Reshaping a nanobody against ORF076

The target is ORF076: MPIMLYYLNSEPRGNNYEVHSEECEYLPSSSHREFLGAFYDCQEAVQKAKNLHPSFKIDGCFFCSRDCHQF

The starting nanobody, numbered sequentially along its chain: QVQLQESGGGLVQAGGSLRLSCAASGTTSRIIYRGWYRQAPGKEREFVATITLSGSTRYADSVKGRFTISRDNAKNTVYLQMNSLKPEDTAVYYCAVVLLSDLTELYWGQGTQVTVSS

The two are predicted to dock like this:
Amino acid sequence: MPIMLYYLNSEPRGNNYEVHSEECEYLPSSSHREFLGAFYDCQEAVQKAKNLHPSFKIDGCFFCSRDCHQF
Amino acid sequence: QVQLQESGGGLVQAGGSLRLSCAASGTTSRIIYRGWYRQAPGKEREFVATITLSGSTRYADSVKGRFTISRDNAKNTVYLQMNSLKPEDTAVYYCAVVLLSDLTELYWGQGTQVTVSS
Repeated sequence: MPIMLYYLNSEPRGNNYEVHSEECEYLPSSSHREFLGAFYDCQEAVQKAKNLHPSFKIDGCFFCSRDCHQF
Repeated sequence: QVQLQESGGGLVQAGGSLRLSCAASGTTSRIIYRGWYRQAPGKEREFVATITLSGSTRYADSVKGRFTISRDNAKNTVYLQMNSLKPEDTAVYYCAVVLLSDLTELYWGQGTQVTVSS
């Protein structure tokens, strides 16, 4: 898997905050997302988001981070 | 502190070509991500293209087949060859890098204006 930039929604979708890769069609606007870092896969990005936001329910976007989509 | 200098922007007629450059300096850390983004007036900055250390490339769908990202490691420079330009490509183009020393810090250039007239 090539390294990509990953972002987290600043606003939840339903009860979940979603992780998106930089090329995602559903990437929130720049004012509504938080940069997580450069990672090889969404699992690393999800773990970073959980570390930054322990109280958030973190999910992968169904379209761009399907391996991390659980909810 | 890494510094990024974009160049090569300008005014071009639809169907024309431009080649953008982004030279990186001021760091001893390895650059593990190199990319191009663009921002049109009133729109969000959007992904355009990236090249990895291994030379793998990825492109936004809107530029596939028209734009080519490449690099010259000896010059620590990344390029964006833009062919078959359309008015919709009008934007400020930014290069972006991530250093191995901190995968959570994204560095941006100042941007270079590309204007495509019909």

All structures and binding outcomes here are computed predictions, not measurements.

The first design swaps the nanobody's Tyr33 to Ile, in CDR1, and the predicted effect on binding is essentially nothing. Tyrosine packs against the target's Ile3, Leu5 and Glu22 and hydrogen bonds to that glutamate. Isoleucine gives up Glu22 but lies against Ile3, Met4 and Leu5, so hydrophobic contact seems able to stand in for the hydrogen bond. The starting sequence remains the baseline, the best design so far.

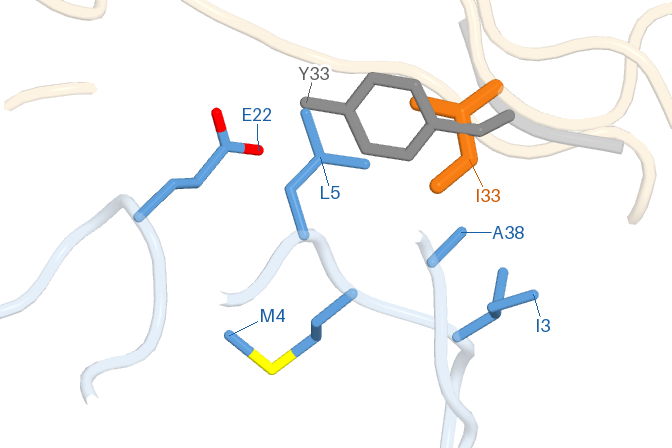
Tyr33 to Ile, with the old side chain in gray, the new one in orange, and target residues Ile3, Met4, Leu5, Glu22 and Ala38 in blue. Dashes in these pictures mark polar contacts in a single prediction; the text counts only contacts that most of the models share.

Swapping Leu106 to Met, in CDR3, is expected to leave the strength of the complex about the same. Both side chains rest on the target's Leu5 and Phe35. Elsewhere, the nanobody's Glu44 gains hydrogen bonds to target Ser29 and Ser31, while its Tyr37 and Phe47 lose contacts with Glu22. The swap is not kept.

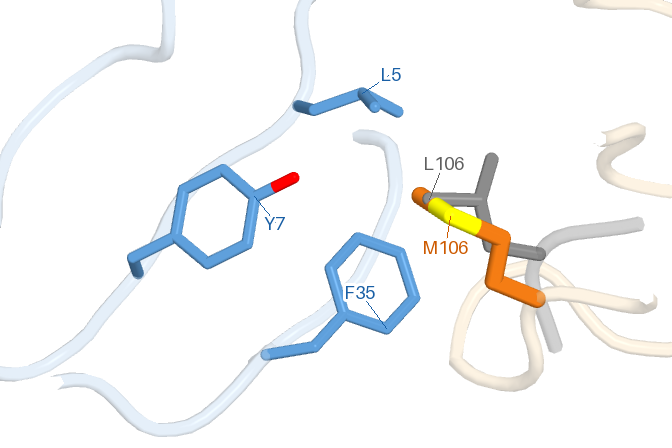
Leu106 to Met, beside target Leu5, Tyr7 and Phe35.

With Leu103 to Met, also in CDR3, engagement with the target likely holds steady. Either residue makes a backbone-to-backbone hydrogen bond with target Ala38, which needs no particular side chain. Leucine stays.

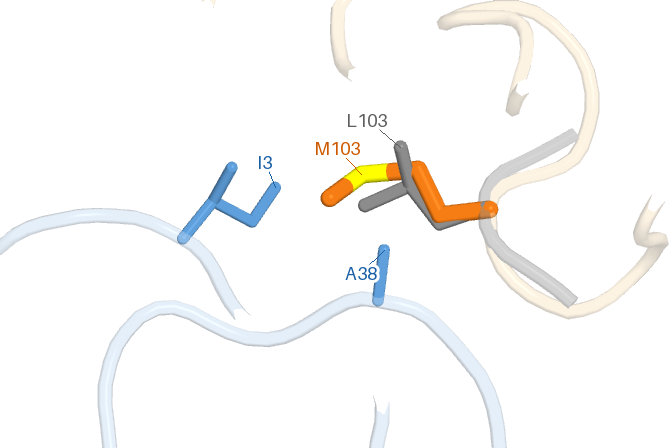
Leu103 to Met, near target Ile3 and Ala38.

Pairing Arg58 to Asn, in CDR2, with Leu106 to Phe reduces predicted binding. In the baseline, the arginine lies against target Met4 and forms salt bridges with Glu22 and Glu23. The variant removes that charge and also puts a rigid ring at the position facing Leu5 and Phe35. It has no reliable modelled pose, and this design alone cannot separate the two effects.

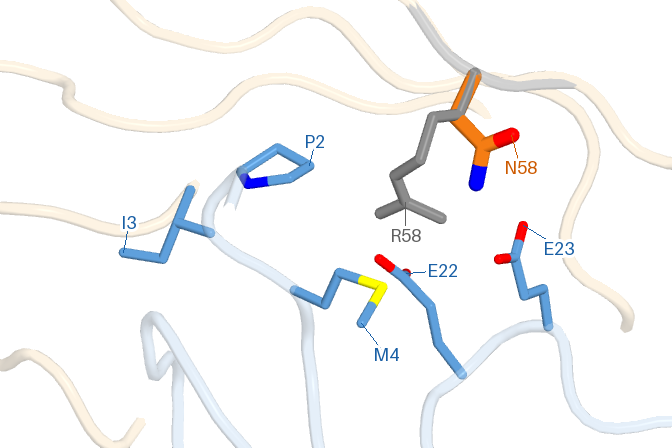
Arg58 to Asn, laid onto the baseline pose, near target Met4, Glu22 and Glu23.

Val98 to Ser, in CDR3, is expected to weaken the complex. Valine packs against target Ala38, and the serine variant cannot be placed with confidence. A small polar side chain is plausibly a poor substitute at this nonpolar contact.

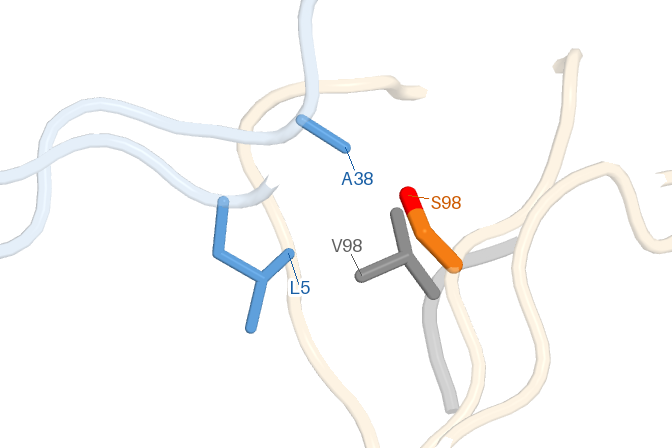
Val98 to Ser, beside target Leu5 and Ala38.

When Arg58 to Asn is combined with Leu103 to Val, predicted engagement stays level. Asparagine trades the salt bridges and the Met4 contact for a hydrogen bond to target Glu23, and valine keeps the backbone bond to Ala38. The salt bridges therefore look dispensable, which casts suspicion on Phe106 in the earlier pair. Neither swap is kept.

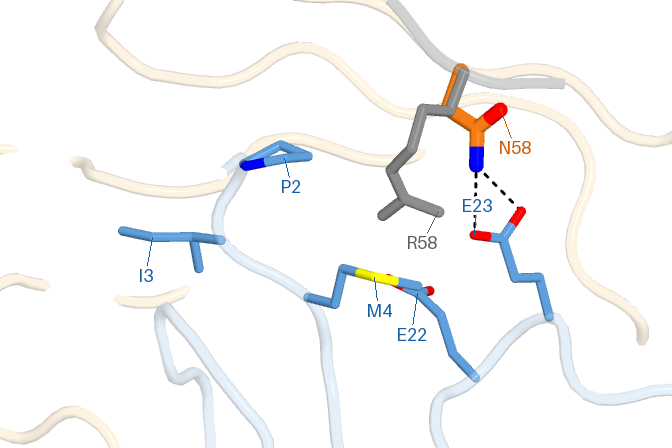
Arg58 to Asn, near target Met4, Glu22 and Glu23.

Changing Tyr33 to Asn lowers predicted binding, and no dependable pose emerges. Asparagine can form hydrogen bonds, but it offers little nonpolar surface to the target's Ile3 and Leu5. Since isoleucine is tolerated here, that surface probably matters more than a polar group.

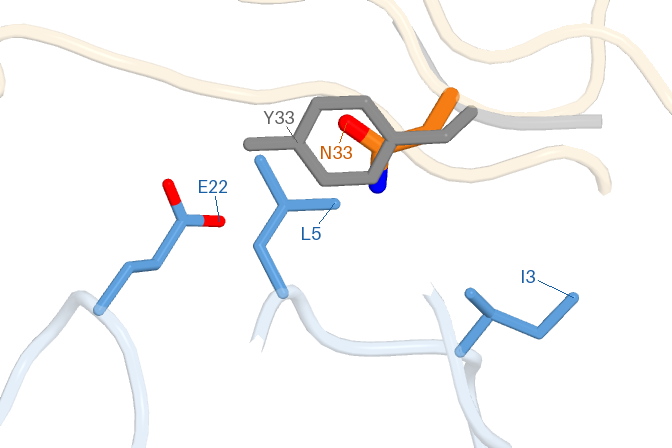
Tyr33 to Asn, with target Ile3, Leu5 and Glu22.

Together, Thr52 to Ile, in CDR2, and Val98 to Leu are expected to loosen the complex. Threonine only grazes target Pro2 and Ile3, while valine sits against Ala38. Both replacements are larger and might crowd the interface, but the pose is uncertain and either could be responsible.

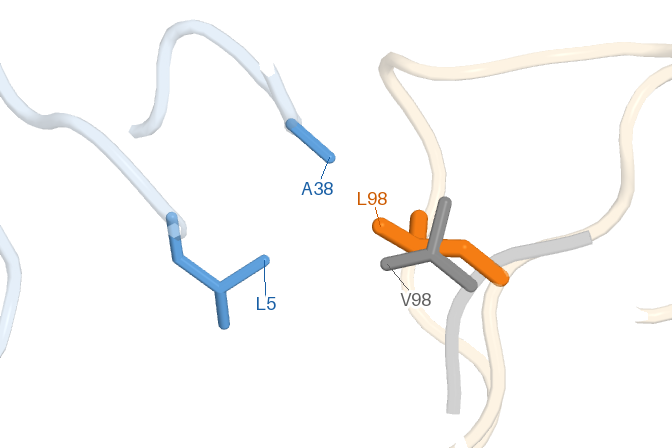
Val98 to Leu, beside target Leu5 and Ala38.

With Leu106 to Trp, engagement likely fades. The model finds no convincing arrangement to replace leucine's fit against target Leu5 and Phe35. Methionine is accepted here while both aromatic variants fare worse, suggesting that the site lacks room for a broad ring.

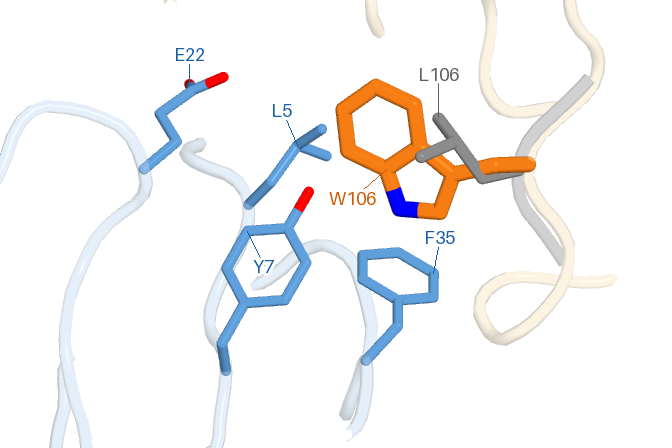
Leu106 to Trp, laid onto the baseline pose, near target Leu5, Tyr7 and Phe35.

Combining Tyr33 to Trp with Arg58 to Asp reduces predicted binding and leaves the pose unresolved. Tryptophan may be too bulky for tyrosine's place against target Ile3, Leu5 and Glu22. Aspartate, meanwhile, puts a negative charge where arginine paired with two target glutamates, inviting repulsion. Neither swap is tested alone.

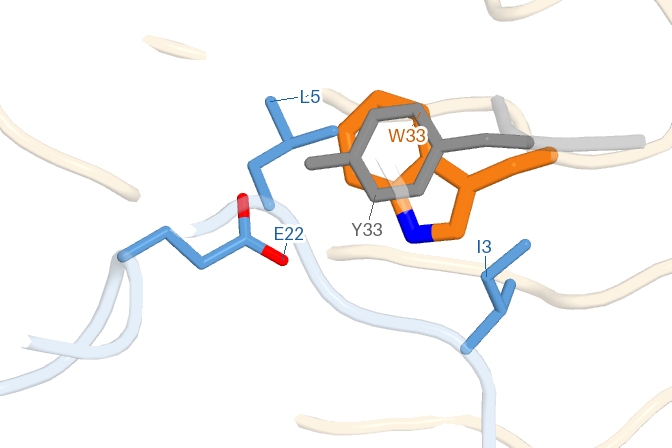
Tyr33 to Trp, laid onto the baseline pose, with target Ile3, Leu5 and Glu22.

Tyr33 to Ser, made alongside Tyr59 to Arg in CDR2, is expected to weaken the complex. No trustworthy pose is available. Tyr59 only brushes target Glu23, whereas Tyr33 covers Ile3 and Leu5. A small polar residue at 33 would echo the asparagine result, though the new arginine may contribute too.

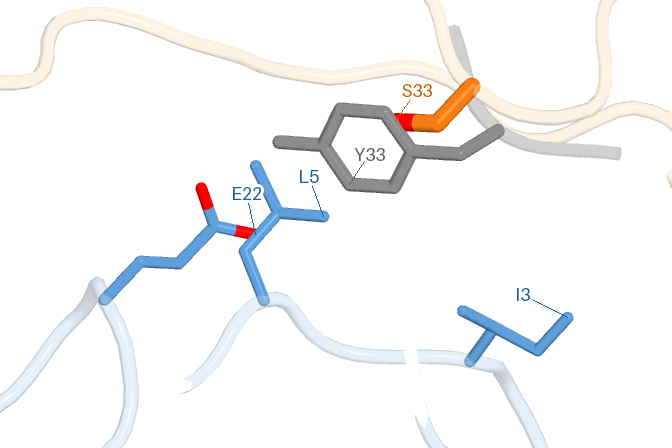
Tyr33 to Ser, with target Ile3, Leu5 and Glu22.

For Tyr59 to Asn, engagement likely remains steady. Old and new side chains both make only glancing contact with target Glu23, so the ring seems to contribute little. The baseline is unchanged.

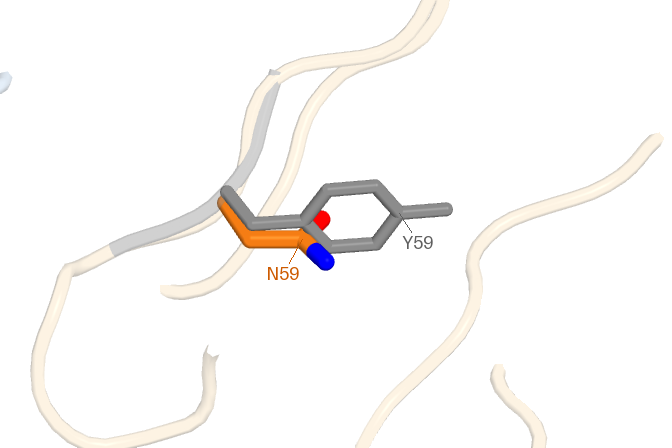
Tyr59 to Asn, with no target residue close enough to draw.

Swapping Leu106 to Val does essentially nothing to predicted binding. The shorter side chain still reaches target Leu5 and Phe35, although the nanobody's Arg58 loses its salt bridge to Glu22. A smaller aliphatic residue appears adequate here, but the swap is not adopted.

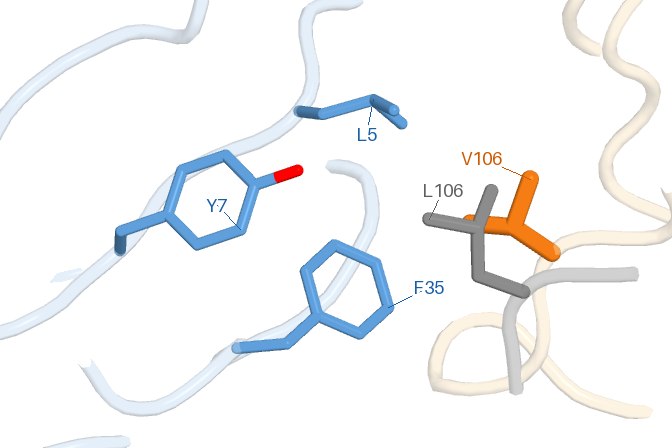
Leu106 to Val, beside target Leu5, Tyr7 and Phe35.

Ser54 to Asp, in CDR2, is expected to strengthen the complex. Neither residue makes a consistent contact with the target, so the contacts do not explain the gain. This design becomes the new baseline.

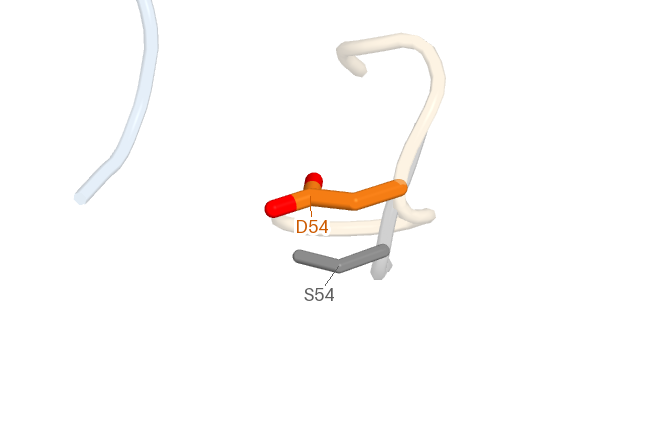
Ser54 to Asp, with no target residue close enough to draw.

With Arg58 to Tyr on that background, engagement likely stays about the same. Tyrosine gives up target Met4 and both salt bridges, and only skims Pro2. Elsewhere, the nanobody's Tyr37, Glu44 and Thr52 pick up packing on target Leu5, Ser30 and Pro2, respectively, while its Thr104 leaves Lys48. These shifts may offset the loss. Arginine stays in the baseline.

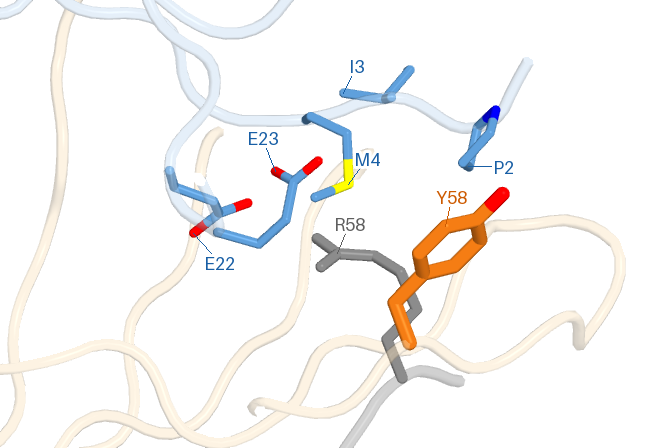
Arg58 to Tyr, near target Pro2, Met4, Glu22 and Glu23.

Making Thr52 to Asp and Arg58 to Lys together improves predicted binding. Where threonine packed against target Ile3, aspartate touches both Pro2 and Ile3 and hydrogen bonds to the Ile3 backbone. Lysine lies against Met4 and Glu23 without arginine's salt bridges. The nanobody's Thr50 and Ser56 also gain contacts with Met4 and Pro2, respectively, while Thr104 loses target Lys48.

CDR2 seems to settle more closely on the target's N-terminal stretch, where a carboxylate is a natural partner for a backbone NH. Neither swap can be credited alone, and both join Asp54 in the baseline.

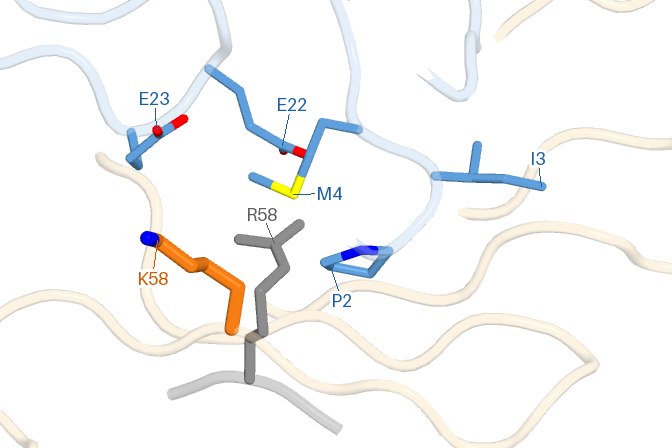
Arg58 to Lys, near target Pro2, Ile3, Met4, Glu22 and Glu23.

Leu103 to Phe is expected to leave the complex about as strong as before. The backbone bond to target Ala38 persists and the ring adds packing on Phe39, but the nanobody's Ile32 loses touch with target Ile3. The gain and loss may cancel, and the swap is not kept.

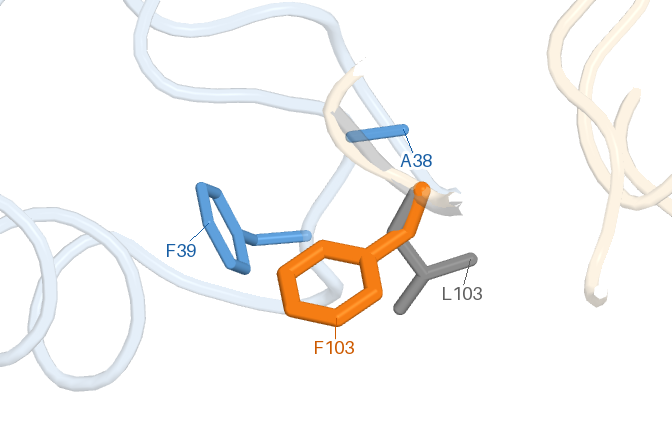
Leu103 to Phe, beside target Ala38 and Phe39.

With Leu106 to Ile, engagement likely intensifies. The partners are still target Leu5 and Phe35, so no new contact accounts for it. One possibility is that isoleucine fits more snugly by combining valine's branching near the backbone with leucine's volume. The swap is carried into the baseline.

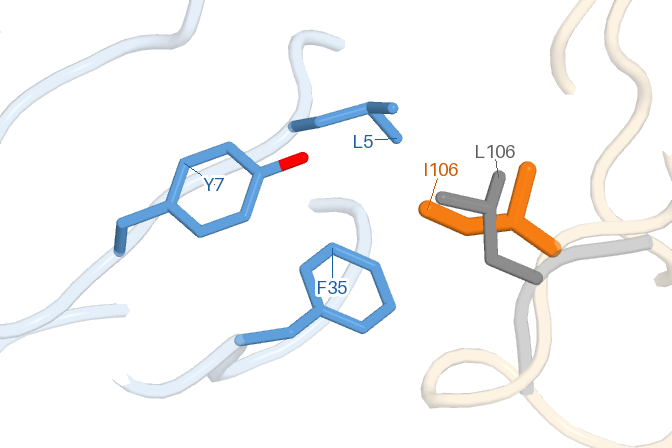
Leu106 to Ile, beside target Leu5, Tyr7 and Phe35.

Pairing Leu99 to Ala with Leu103 to Glu, both in CDR3, sharply reduces predicted binding, and the variant has no credible pose. Leu99 has no regular target contact but might support the loop's shape. Glutamate could in principle keep the backbone bond to target Ala38, yet it brings a charge where every tolerated residue has been hydrophobic. Either swap, or both, could be the cause.

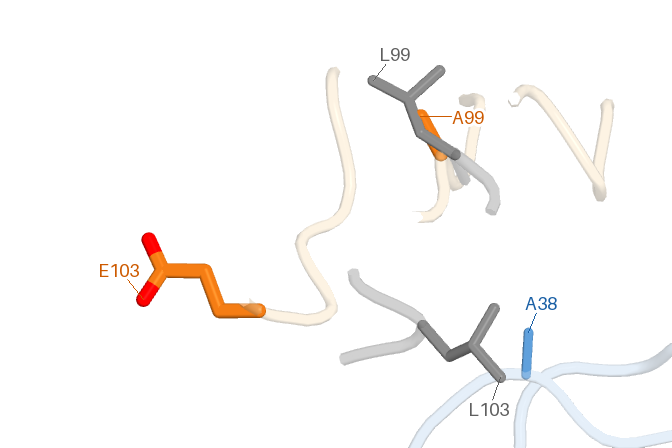
Leu103 to Glu and Leu99 to Ala, laid onto the baseline pose, near target Ala38.

The best design overall carries Thr52 to Asp, Ser54 to Asp, Arg58 to Lys and Leu106 to Ile. It is predicted to bind far better than the starting nanobody, with moderate confidence in the modelled interface.

Its sequence is: QVQLQESGGGLVQAGGSLRLSCAASGTTSRIIYRGWYRQAPGKEREFVATIDLDGSTKYADSVKGRFTISRDNAKNTVYLQMNSLKPEDTAVYYCAVVLLSDLTEIYWGQGTQVTVSS

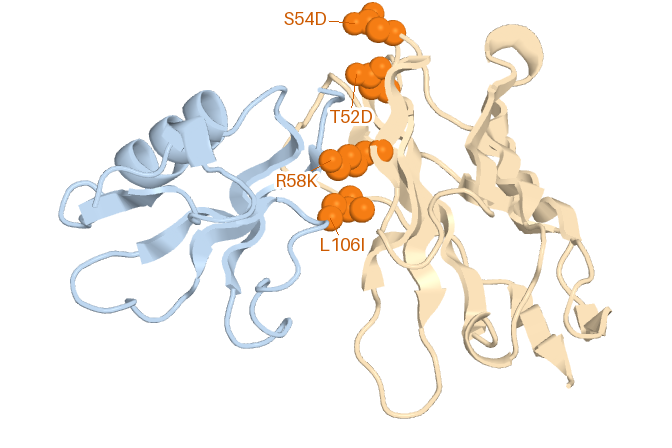
The final complex, with the target in pale blue, the nanobody in pale orange, and side chains that differ from the start as orange spheres.

Against ORF076, the predictions favor well-sized hydrophobic side chains over the target's Ile3, Leu5, Phe35 and Ala38. On the nanobody, that means tyrosine or isoleucine at 33, valine at 98, and an aliphatic residue at 106, preferably isoleucine. Position 103 binds through its backbone and accepts leucine, methionine, valine or phenylalanine. In CDR2, the favored combination is Asp52 reaching the target's Ile3 backbone, Lys58 against Met4 and Glu23, and Asp54, whose benefit is unexplained. Framework residues complete the modelled interface, with Tyr37 and Phe47 at target Glu22 and Glu44 at Ser29 and Ser30, though these were never varied.

The predictions argue against small polar residues at 33 or 98 and large aromatic rings at 106. Trp33, Ile52, Asp58, Arg59, Leu98, Ala99 and Glu103 also deserve caution, although each appears only in a double swap that fares worse.